# An antibody Fv at a strand of the AP-3 mu subunit

The starting design is an antibody Fv that lays its CDR-H3 loop along a strand of AP-3 complex subunit mu (apm3) from Schizosaccharomyces pombe. Every structure and outcome here reflects a prediction model's view of the interface, not a laboratory measurement.

Target sequence: TNEFFIHVLERVSAVYQPNGKLAFGTVKSDMECKCQISGMPLLLLSLRPGTKLGNVRFHQSVNLKRWKQHPDQIEFIPPDGKFTLASFQTDFATQKSLPVVVEAKNKLDGRFEVRIRNTGKKSVENLKILITIPQALKSVTVTEGNYIFRASKYTHMEEGILEWSVKKLAWTSPALVLTGFLAPLKKDANSTEESSSYSKLEHLDLQYKLQGSTLHNFKVESLKMLNHPDKKSYKGVKHTIIAQNVSFR

Starting design: VH: EVQLVQSGAEVKKPGATVKISCKVSGYTFTVYYIHWVQQAPGKGLEWMGRISPHSGDKNYNQKFQDKATITADKSTDTAYMELSSLRSEDTAVYFCATEINYFWRYAFDIWGQGTLVTVSS VL: DIQMTQSPSSVSASVGDRVTITCKASQGIDSYVAWYQQKPGKAPKLLIYAASLLQSGVPSRFSGSGSGTDFTLTISSLQPEDFATYYCQQYEDYTFGGGTKVEIK

Predicted structure:
């Protein structure tokens, strides 16, 4: 069992235009490792040349002198088992974008519609769509998944967050649709007469997981064992994007 | 696909009334506001008012509230603006426009082609 | 009423020039500003919404910036089809700026 595993977790906050164009975004990443190599291996992890790791924090076993001289090389003696090798921040690479696009509309009759689609080449997992609802919600219909409405306890207007959950959005799937209806506002607090007016819905957030993709040019090029160059070691590298705070404006 | 088609140019005498139509196709007429905008010759754009075709509720620019009457006819998918007591300064191109009410934006997305109203003696 | 003071009223420019147009609101309006292009005899066309977001199909040489009271439309490299009049609009009560005519030098 001479194996070493690296799981790069990219946690993303972003603001997108409805057409999928990035307005702003940051990526905070962790290299989570699992060492199953016996002895005291001295490992050299090489990254794609030119990679810049912002605000990087390393595991205590990392040779900081080497990193300062060669900022695409991480030399370390790993502890046994699971550990975090590095935590850092990066920018989105040019031409890279999250794959879930959203079109969201209000209607004057109190209806609203949210359409989502996967423009990537890989399935999106554990998709949650969070819609701020500023007044009473009459009904909701979804083409797939389930929903729950979490009412705010600070107001008398029955406002809250509508959470739409989809376990998997395949890249081959047609667009998924949520349709909701707001209850009309009353003309005054003591009237049975309802107005025909509705508040505009303005805010939508997404959360999801995407395996096997990255948002920047970060790449592990190689892993070498410096103190036993004739020994074989196994390397597994896995990338996961965790979209945490993705909004559209 | 979405289109706002306005009625043709009008020539009127002072004191007359004109009614301009704006026929909507390509979406359900009642789900978005219809706005009206004036453009006097050689001048800029000026918002006149809007109507909800769903409820009939209207909002007017104070400047035009005694001049314009905005209505909507659900049976023909057509909005109307009537201008009363026409004067020479009412000579302008009049546009209708729709506001597609996306969650995160405010804009007049689709415009009619404009209707020229000329008021001359 | 919120007034939108647009400047300049006209600009003469050549193909390839950078053109900057400004609007100043009489009070804070966050980012609720749209920019339109209008060619003679035509209806206005939406270019920019939310002060800085490009409408679908609009060339990337157009950009918008600003928040609060001061807003800017920039054309980074003027093309022949860009000779037109440009208007800003705020969305609290829908007033337009006075317009900026961009003319060929």
């Amino acid at each position: 069992t001479n194996e070493f595993f690296i799981h790069v977790l990219e946690r993303v906050s972003a603001v997108y235009q409805p057409n999928g164009k990035l307005a702003f975004g940051t990526v905070k990443s962790d290299m989570e490792c699992k060492c199953q190599i016996s002895g005291m291996p001295l490992l050299l992890l090489s990254l794609r040349p030119g990679t810049k790791l912002g605000n990087v924090r390393f595991h205590q076993s990392v040779n900081l002198k080497r990193w300062k001289q060669h900022p695409d090389q991480i030399e370390f003696i790993p502890p046994d088992g699971k550990f975090t090798l590095a935590s850092f921040q990066t920018d989105f690479a040019t031409q890279k974008s999250l794959p879930v696009v959203v079109e969201a509309k209000n209607k004057l009759d109190g209806r609203f519609e949210v359409r989502i689609r996967n423009t990537g080449k890989k399935s999106v997992e554990n998709l949650k769509i969070l819609i701020t609802i500023p007044q009473a919600l009459k009904s909701v219909t979804v083409t797939e998944g389930n929903y729950i409405f979490r009412a705010s306890k600070y107001t008398h207007m029955e406002e809250g967050i509508l959470e739409w959950s989809v376990k998997k959005l395949a890249w081959t799937s047609p667009a998924l649709v949520l349709t909701g209806f707001l209850a009309p506002l009353k003309k005054d607090a003591n009237s049975t007469e309802e107005s025909s007016s509705y508040s505009k819905l303005e805010h939508l957030d997404l959360q999801y997981k995407l395996q096997g993709s990255t948002l920047h040019n970060f790449k592990v090029e190689s892993l070498k064992m410096l103190n036993h160059p004739d020994k074989k070691s196994y390397k597994g590298v896995k990338h996961t994007i965790i979209a945490q705070n993705v909004s559209f404006r | 696909e979405v289109q706002l088609v306005q009625s043709g140019a009008e020539v009127k005498k002072p004191g007359a009334t004109v009614k301009i139509s704006c026929k909507v196709s390509g979406y359900t007429f009642t789900v978005y506001y219809i706005h009206w905008v004036q453009q006097a010759p050689g001048k800029g754009l000026e918002w006149m008012g809007r109507i909800s075709p769903h409820s009939g509720d209207k909002n007017y620019n104070q400047k035009f509230q005694d001049k314009a009457t905005i209505t909507a006819d659900k049976s023909t998918d057509t909005a109307y603006m009537e201008l009363s007591s026409l004067r020479s300064e009412d000579t302008a191109v009049y546009f209708c426009a729709t506001e597609i009410n996306y969650f995160w934006r405010y804009a007049f997305d689709i415009w009619g082609q404009g209707t020229l109203v000329t008021v001359s003696s | 009423d919120i007034q939108m003071t647009q400047s300049p009223s006209s600009v003469s420019a050549s193909v390839g020039d950078r053109v900057t147009i400004t609007c100043k609101a009489s009070q804070g309006i966050d980012s609720y500003v749209a920019w339109y292009q209008q060619k003679p005899g035509k209806a206005p066309k939406l270019l920019i919404y939310a002060a800085s977001l490009l409408q679908s199909g609009v060339p990337s040489r157009f950009s918008g910036s600003g928040s609060g009271t001061d807003f800017t439309l920039t054309i980074s490299s003027l093309q022949p089809e860009d000779f037109a009049t440009y208007y800003c609009q705020q969305y609290e009560d829908y007033t337009f700026g006075g317009g900026t005519k961009v003319e060929i030098k």

The prefixes H: and L: mark the binder's heavy and light chains, and unprefixed residues belong to the target. Numbering is sequential along each chain, not by an antibody scheme.

H:Asn101 and H:Phe103 pair their backbones with Asn106 and Ala104. The H:Phe103 ring nestles among Phe112, Ile131, Leu201 and Leu204, while H:Trp104 lies against Pro18, Val102, Phe248 and Arg249. CDR-H1 and CDR-H2 gather around Leu108, and L:Leu53 meets Gln17.

Each step mutates the reference, meaning the best design so far, and is compared with it.

## Around Lys107 and Leu108

Step 1, H:V31E/H:W104E, comes out about level with the reference by the score. H:Glu31 forms a salt bridge with Lys107 but sits near the like-charged Asp109. H:Glu104 gives up the tryptophan's packing and approaches another acid, Glu202. Gains and losses may cancel, though the pose also shifts, which blurs that reading.

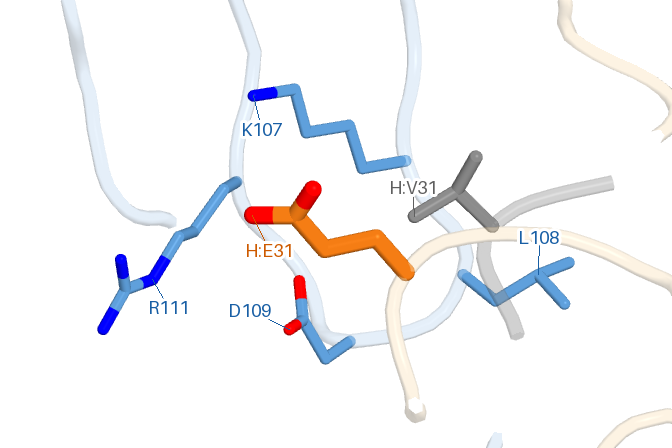
H:V31E with Lys107, Leu108, Asp109 and Arg111, the old side chain in gray, the new in orange and target residues in blue. Here and below, any dashes link polar atoms that lie close in one sampled model; the description keeps to bonds found in a majority of the models.

Step 2, H:S55Y/H:N101H/H:W104Y, is disfavored by the calculation. In the reference, H:Ser55 only grazes Ser196, H:Asn101 hydrogen-bonds to Asn106 and Lys200, and H:Trp104 covers a largely nonpolar patch. The variant cannot be placed reliably, so its contacts cannot show which mutation is responsible.

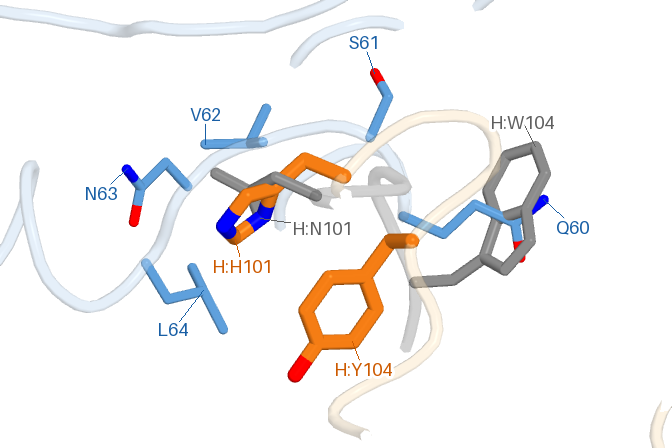
H:W104Y and H:N101H beside Gln60 to Leu64, with the old binder overlaid on the new pose.

Step 3, H:V31R/H:S52L/H:N101Y, is predicted to weaken binding, and the starting design remains the reference. Arginine replaces a valine that rests against Lys107, so repulsion is plausible. Larger side chains near Leu108 and Asn106 might also crowd the interface, but without a dependable pose both ideas are guesses.

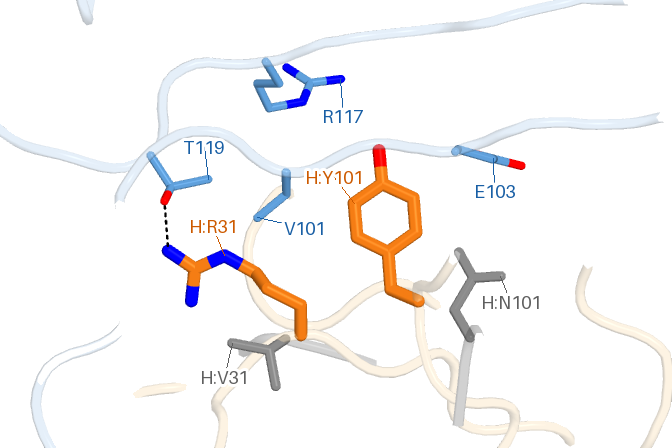
H:N101Y and H:V31R with Val101, Glu103, Arg117 and Thr119, the old binder overlaid on the new pose.

Step 4, H:V31D/H:S52N/H:K58T, is favored and becomes the reference. H:Asp31 keeps the backbone hydrogen bond to Leu108 and adds salt bridges to Lys107 and Arg111. Unlike the longer glutamate of step 1, it shows no close approach to Asp109. H:Asn52 settles against Leu108, which serine hardly reached, while position 58 makes no steady contact before or after. Charge pairing is a likely contributor, though no mutation is tested alone.

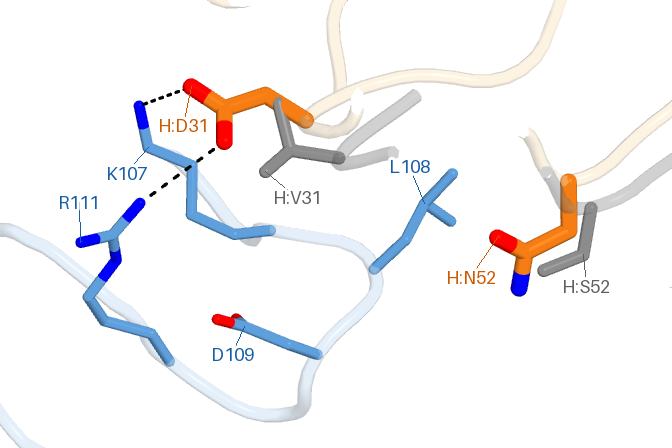
H:V31D and H:S52N with Lys107, Leu108, Asp109 and Arg111.

## CDR-H3 and its neighbors along the strand

Step 5, H:W104I, is inferior by the score. Isoleucine still reaches Pro18 and Arg249 but loses Ala104, Leu204 and Phe248. Nearby hydrogen bonds from the H:Asn101 and H:Tyr102 backbones also drop out, and a new salt bridge from H:Glu99 to Lys200 does not make up the difference. The broad indole seems to span this patch better than a compact aliphatic group.

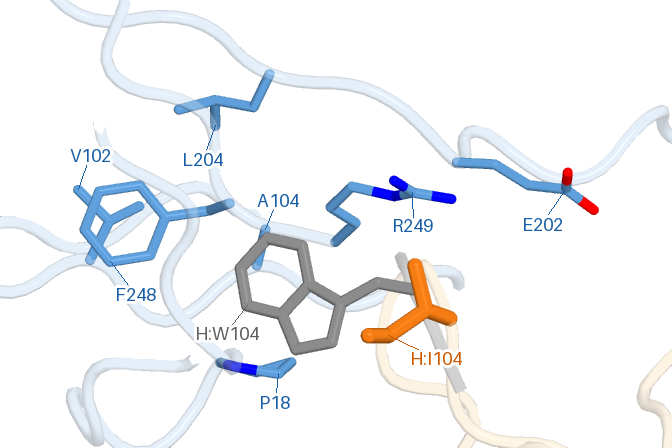
H:W104I with Pro18, Ala104, Leu204, Phe248 and Arg249.

Step 6, H:Y32I/H:N52S/H:T58K, is strongly disfavored. It removes the H:Tyr32 ring from Lys107 and undoes part of step 4, including the asparagine against Leu108. No trustworthy pose emerges, and the cost cannot be divided among the mutations.

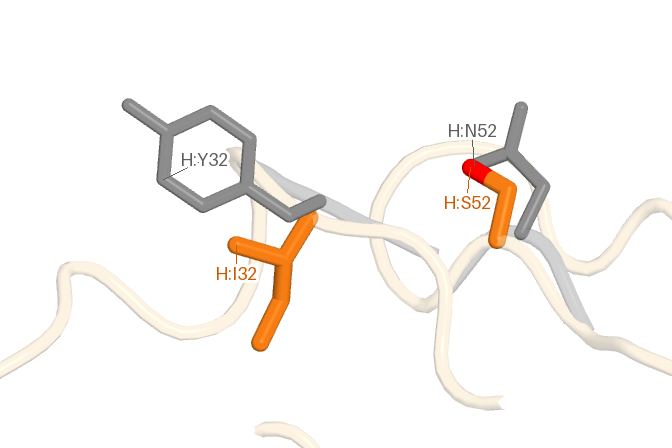
H:Y32I and H:N52S, the old binder overlaid on the new pose, with no target residue near enough to draw.

Step 7, H:N101H, leaves predicted binding about the same and is not kept. Histidine preserves the backbone pairing with Asn106 and gains contact with Leu108, but loses another hydrogen bond to Asn106. Since it is tolerated here, this mutation alone probably does not explain step 2.

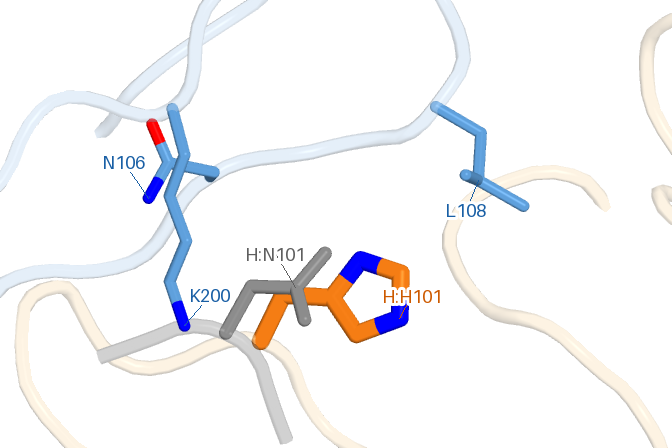
H:N101H with Asn106, Leu108 and Lys200.

Step 8, H:N52S/H:T58K/H:F103Y, is predicted to weaken binding greatly. The reference holds H:Phe103 among Phe112, Val114, Ile131 and Leu201, where an added hydroxyl could be costly to bury. However, the new pose is uncertain, and the same reversions at 52 and 58 accompany the large drop in step 6, so tyrosine cannot be singled out.

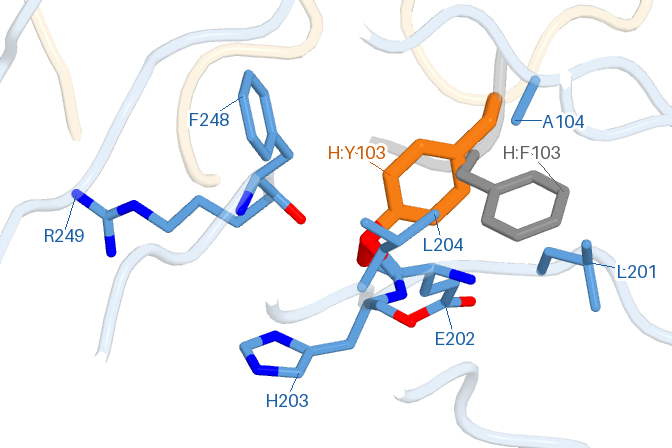
H:F103Y with Ala104, Leu201 to Leu204, Phe248 and Arg249.

Step 9, H:N101G, is superior by the score and is carried forward. Glycine gives up the side-chain packing against Asn106 yet keeps the backbone hydrogen bonds to it. Together with the neutral histidine result, this suggests that the position works mainly through its backbone. Glycine's conformational freedom may let the loop meet the strand with less strain.

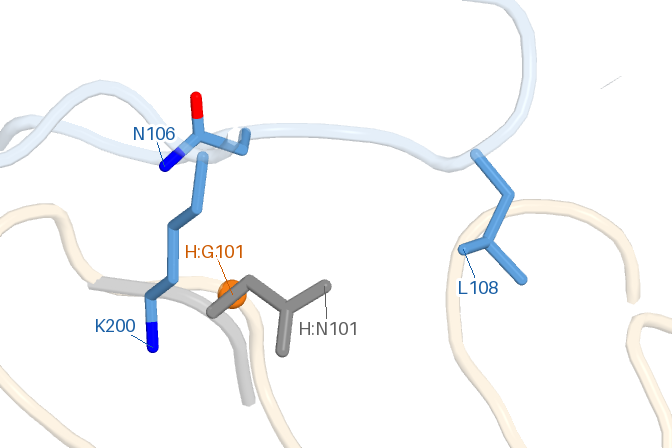
H:N101G with Asn106, Leu108 and Lys200.

## CDR-H3 and the flanking L2 and H2 loops

Step 10, H:F103K/L:L53T, is heavily disfavored by the calculation. Lysine puts a charge in place of the ring lying against Ala104 and Leu201, and threonine replaces a leucine touching Gln17 and Arg249. Losing the nonpolar anchor is the likelier cause, but the mutations come together and the model finds no convincing placement.

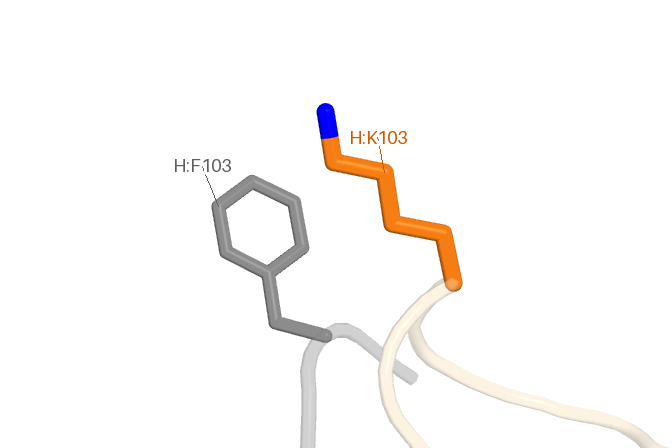
H:F103K, the old binder overlaid on the new pose, with no target residue near enough to draw.

Step 11, H:D57Y/L:L53D, roughly ties with the reference, which stays. H:Tyr57 trades a hydrogen bond to Ser196 for packing against Glu194, and L:Asp53 leaves Gln17 while forming a salt bridge with Arg249. H:Asn52 and H:Ser55 also gain hydrogen bonds to Glu194. These polar contacts may only repay the cost of shedding water.

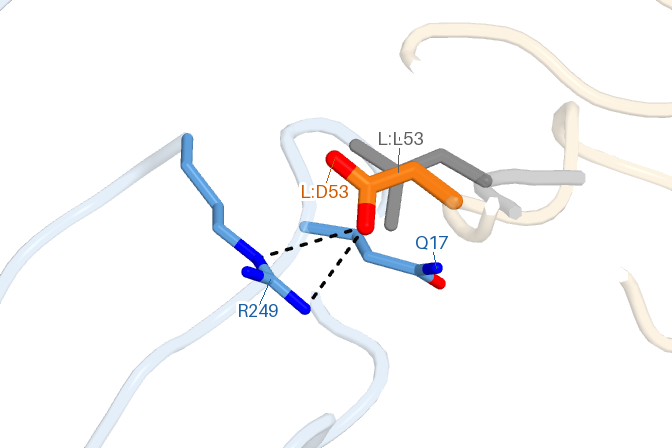
L:L53D with Gln17 and Arg249.

Step 12, H:G101T/H:Y102W, is inferior by the score. Threonine keeps the backbone pairing with Asn106, and tryptophan meets Glu103 and Lys105 as tyrosine does. The losses lie further along the loop: H:Trp104 leaves Arg249, and hydrogen bonds from H:Arg105 to Lys200 and H:Tyr106 to Glu202 disappear. The added bulk may displace the loop enough to outweigh new contacts, including those at Asn19.

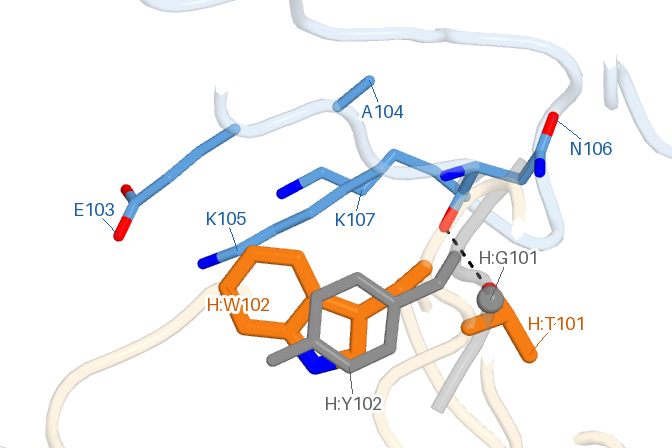
H:Y102W and H:G101T along Glu103 to Lys107.

Step 13, H:D57G/L:L53S, is predicted to strengthen binding, and both mutations join the reference. L:Ser53 keeps Gln17 but releases Arg249. H:Gly57 loses the bond to Ser196 and only brushes Thr192 and Glu194, while H:Tyr33 and H:Asn52 gain hydrogen bonds to Glu194. Removing an acid may let this acidic target loop approach. Yet step 11 also removes it and engages Glu194 without benefit, so small size or the light-chain mutation may matter too.

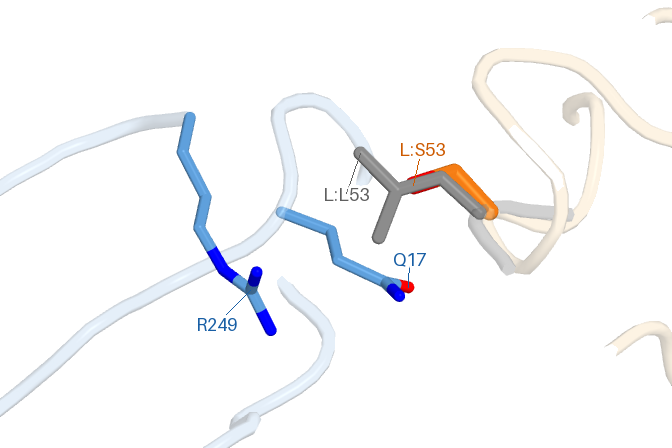
L:L53S with Gln17 and Arg249.

Step 14, H:G57D/H:R105Q, is far inferior by the score. With aspartate back at 57, H:Tyr33 and H:Asn52 lose their hold on Glu194, consistent with charge repulsion. H:Gln105 retains the backbone hydrogen bond to Lys200, so its contacts reveal no penalty, though the arginine could contribute through charge or loop shape.

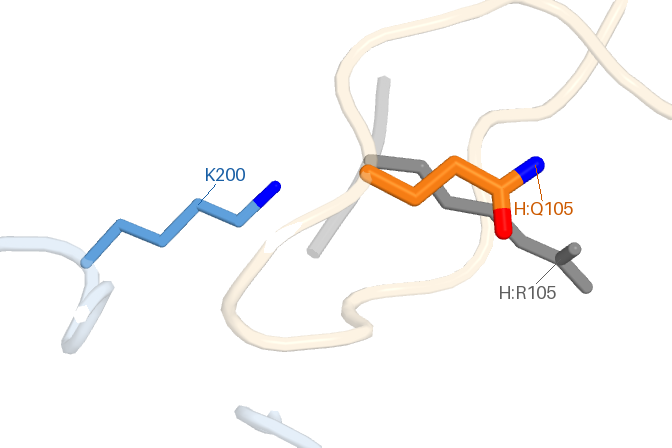
H:R105Q with Lys200.

## The whole interface

The best design comes from step 13 and is strongly favored over the start. It carries H:V31D/H:S52N/H:D57G/H:K58T/H:N101G/L:L53S, and its interface is predicted with moderate confidence.

Final design: VH: EVQLVQSGAEVKKPGATVKISCKVSGYTFTDYYIHWVQQAPGKGLEWMGRINPHSGGTNYNQKFQDKATITADKSTDTAYMELSSLRSEDTAVYFCATEIGYFWRYAFDIWGQGTLVTVSS VL: DIQMTQSPSSVSASVGDRVTITCKASQGIDSYVAWYQQKPGKAPKLLIYAASSLQSGVPSRFSGSGSGTDFTLTISSLQPEDFATYYCQQYEDYTFGGGTKVEIK

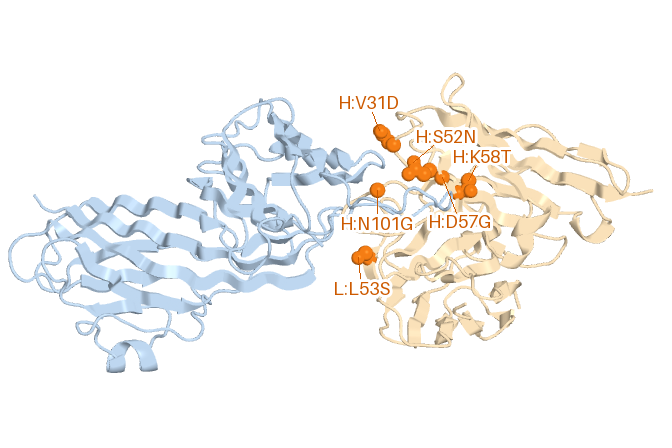
The final complex, with the target in pale blue, the binder in pale orange and side chains that differ from the start as orange spheres.

The predictions favor a CDR-H3 that pairs its backbone with Ala104 and Asn106, with glycine the best residue tried at H:101. H:Phe103 fills a nonpolar pocket, and H:Trp104 covers the patch around Pro18 and Phe248. Isoleucine is a poorer substitute for that tryptophan, although glutamate is tolerated alongside H:V31E in a shifted pose.

Around this core, the favored combinations put a short acid at H:31, facing Lys107 and Arg111. They offer Glu194 neutral hydrogen-bond partners such as H:Tyr33 and H:Asn52, keep threonine at H:58, and use small, uncharged residues at H:57 and L:53.

The remaining cautions come from combined mutations and are less certain. The calculation disfavors variants that make H:103 polar or charged, put a positive charge at H:31, enlarge H:101 and H:102 together, revert H:52 and H:58, or restore the acid at H:57 while removing H:Arg105.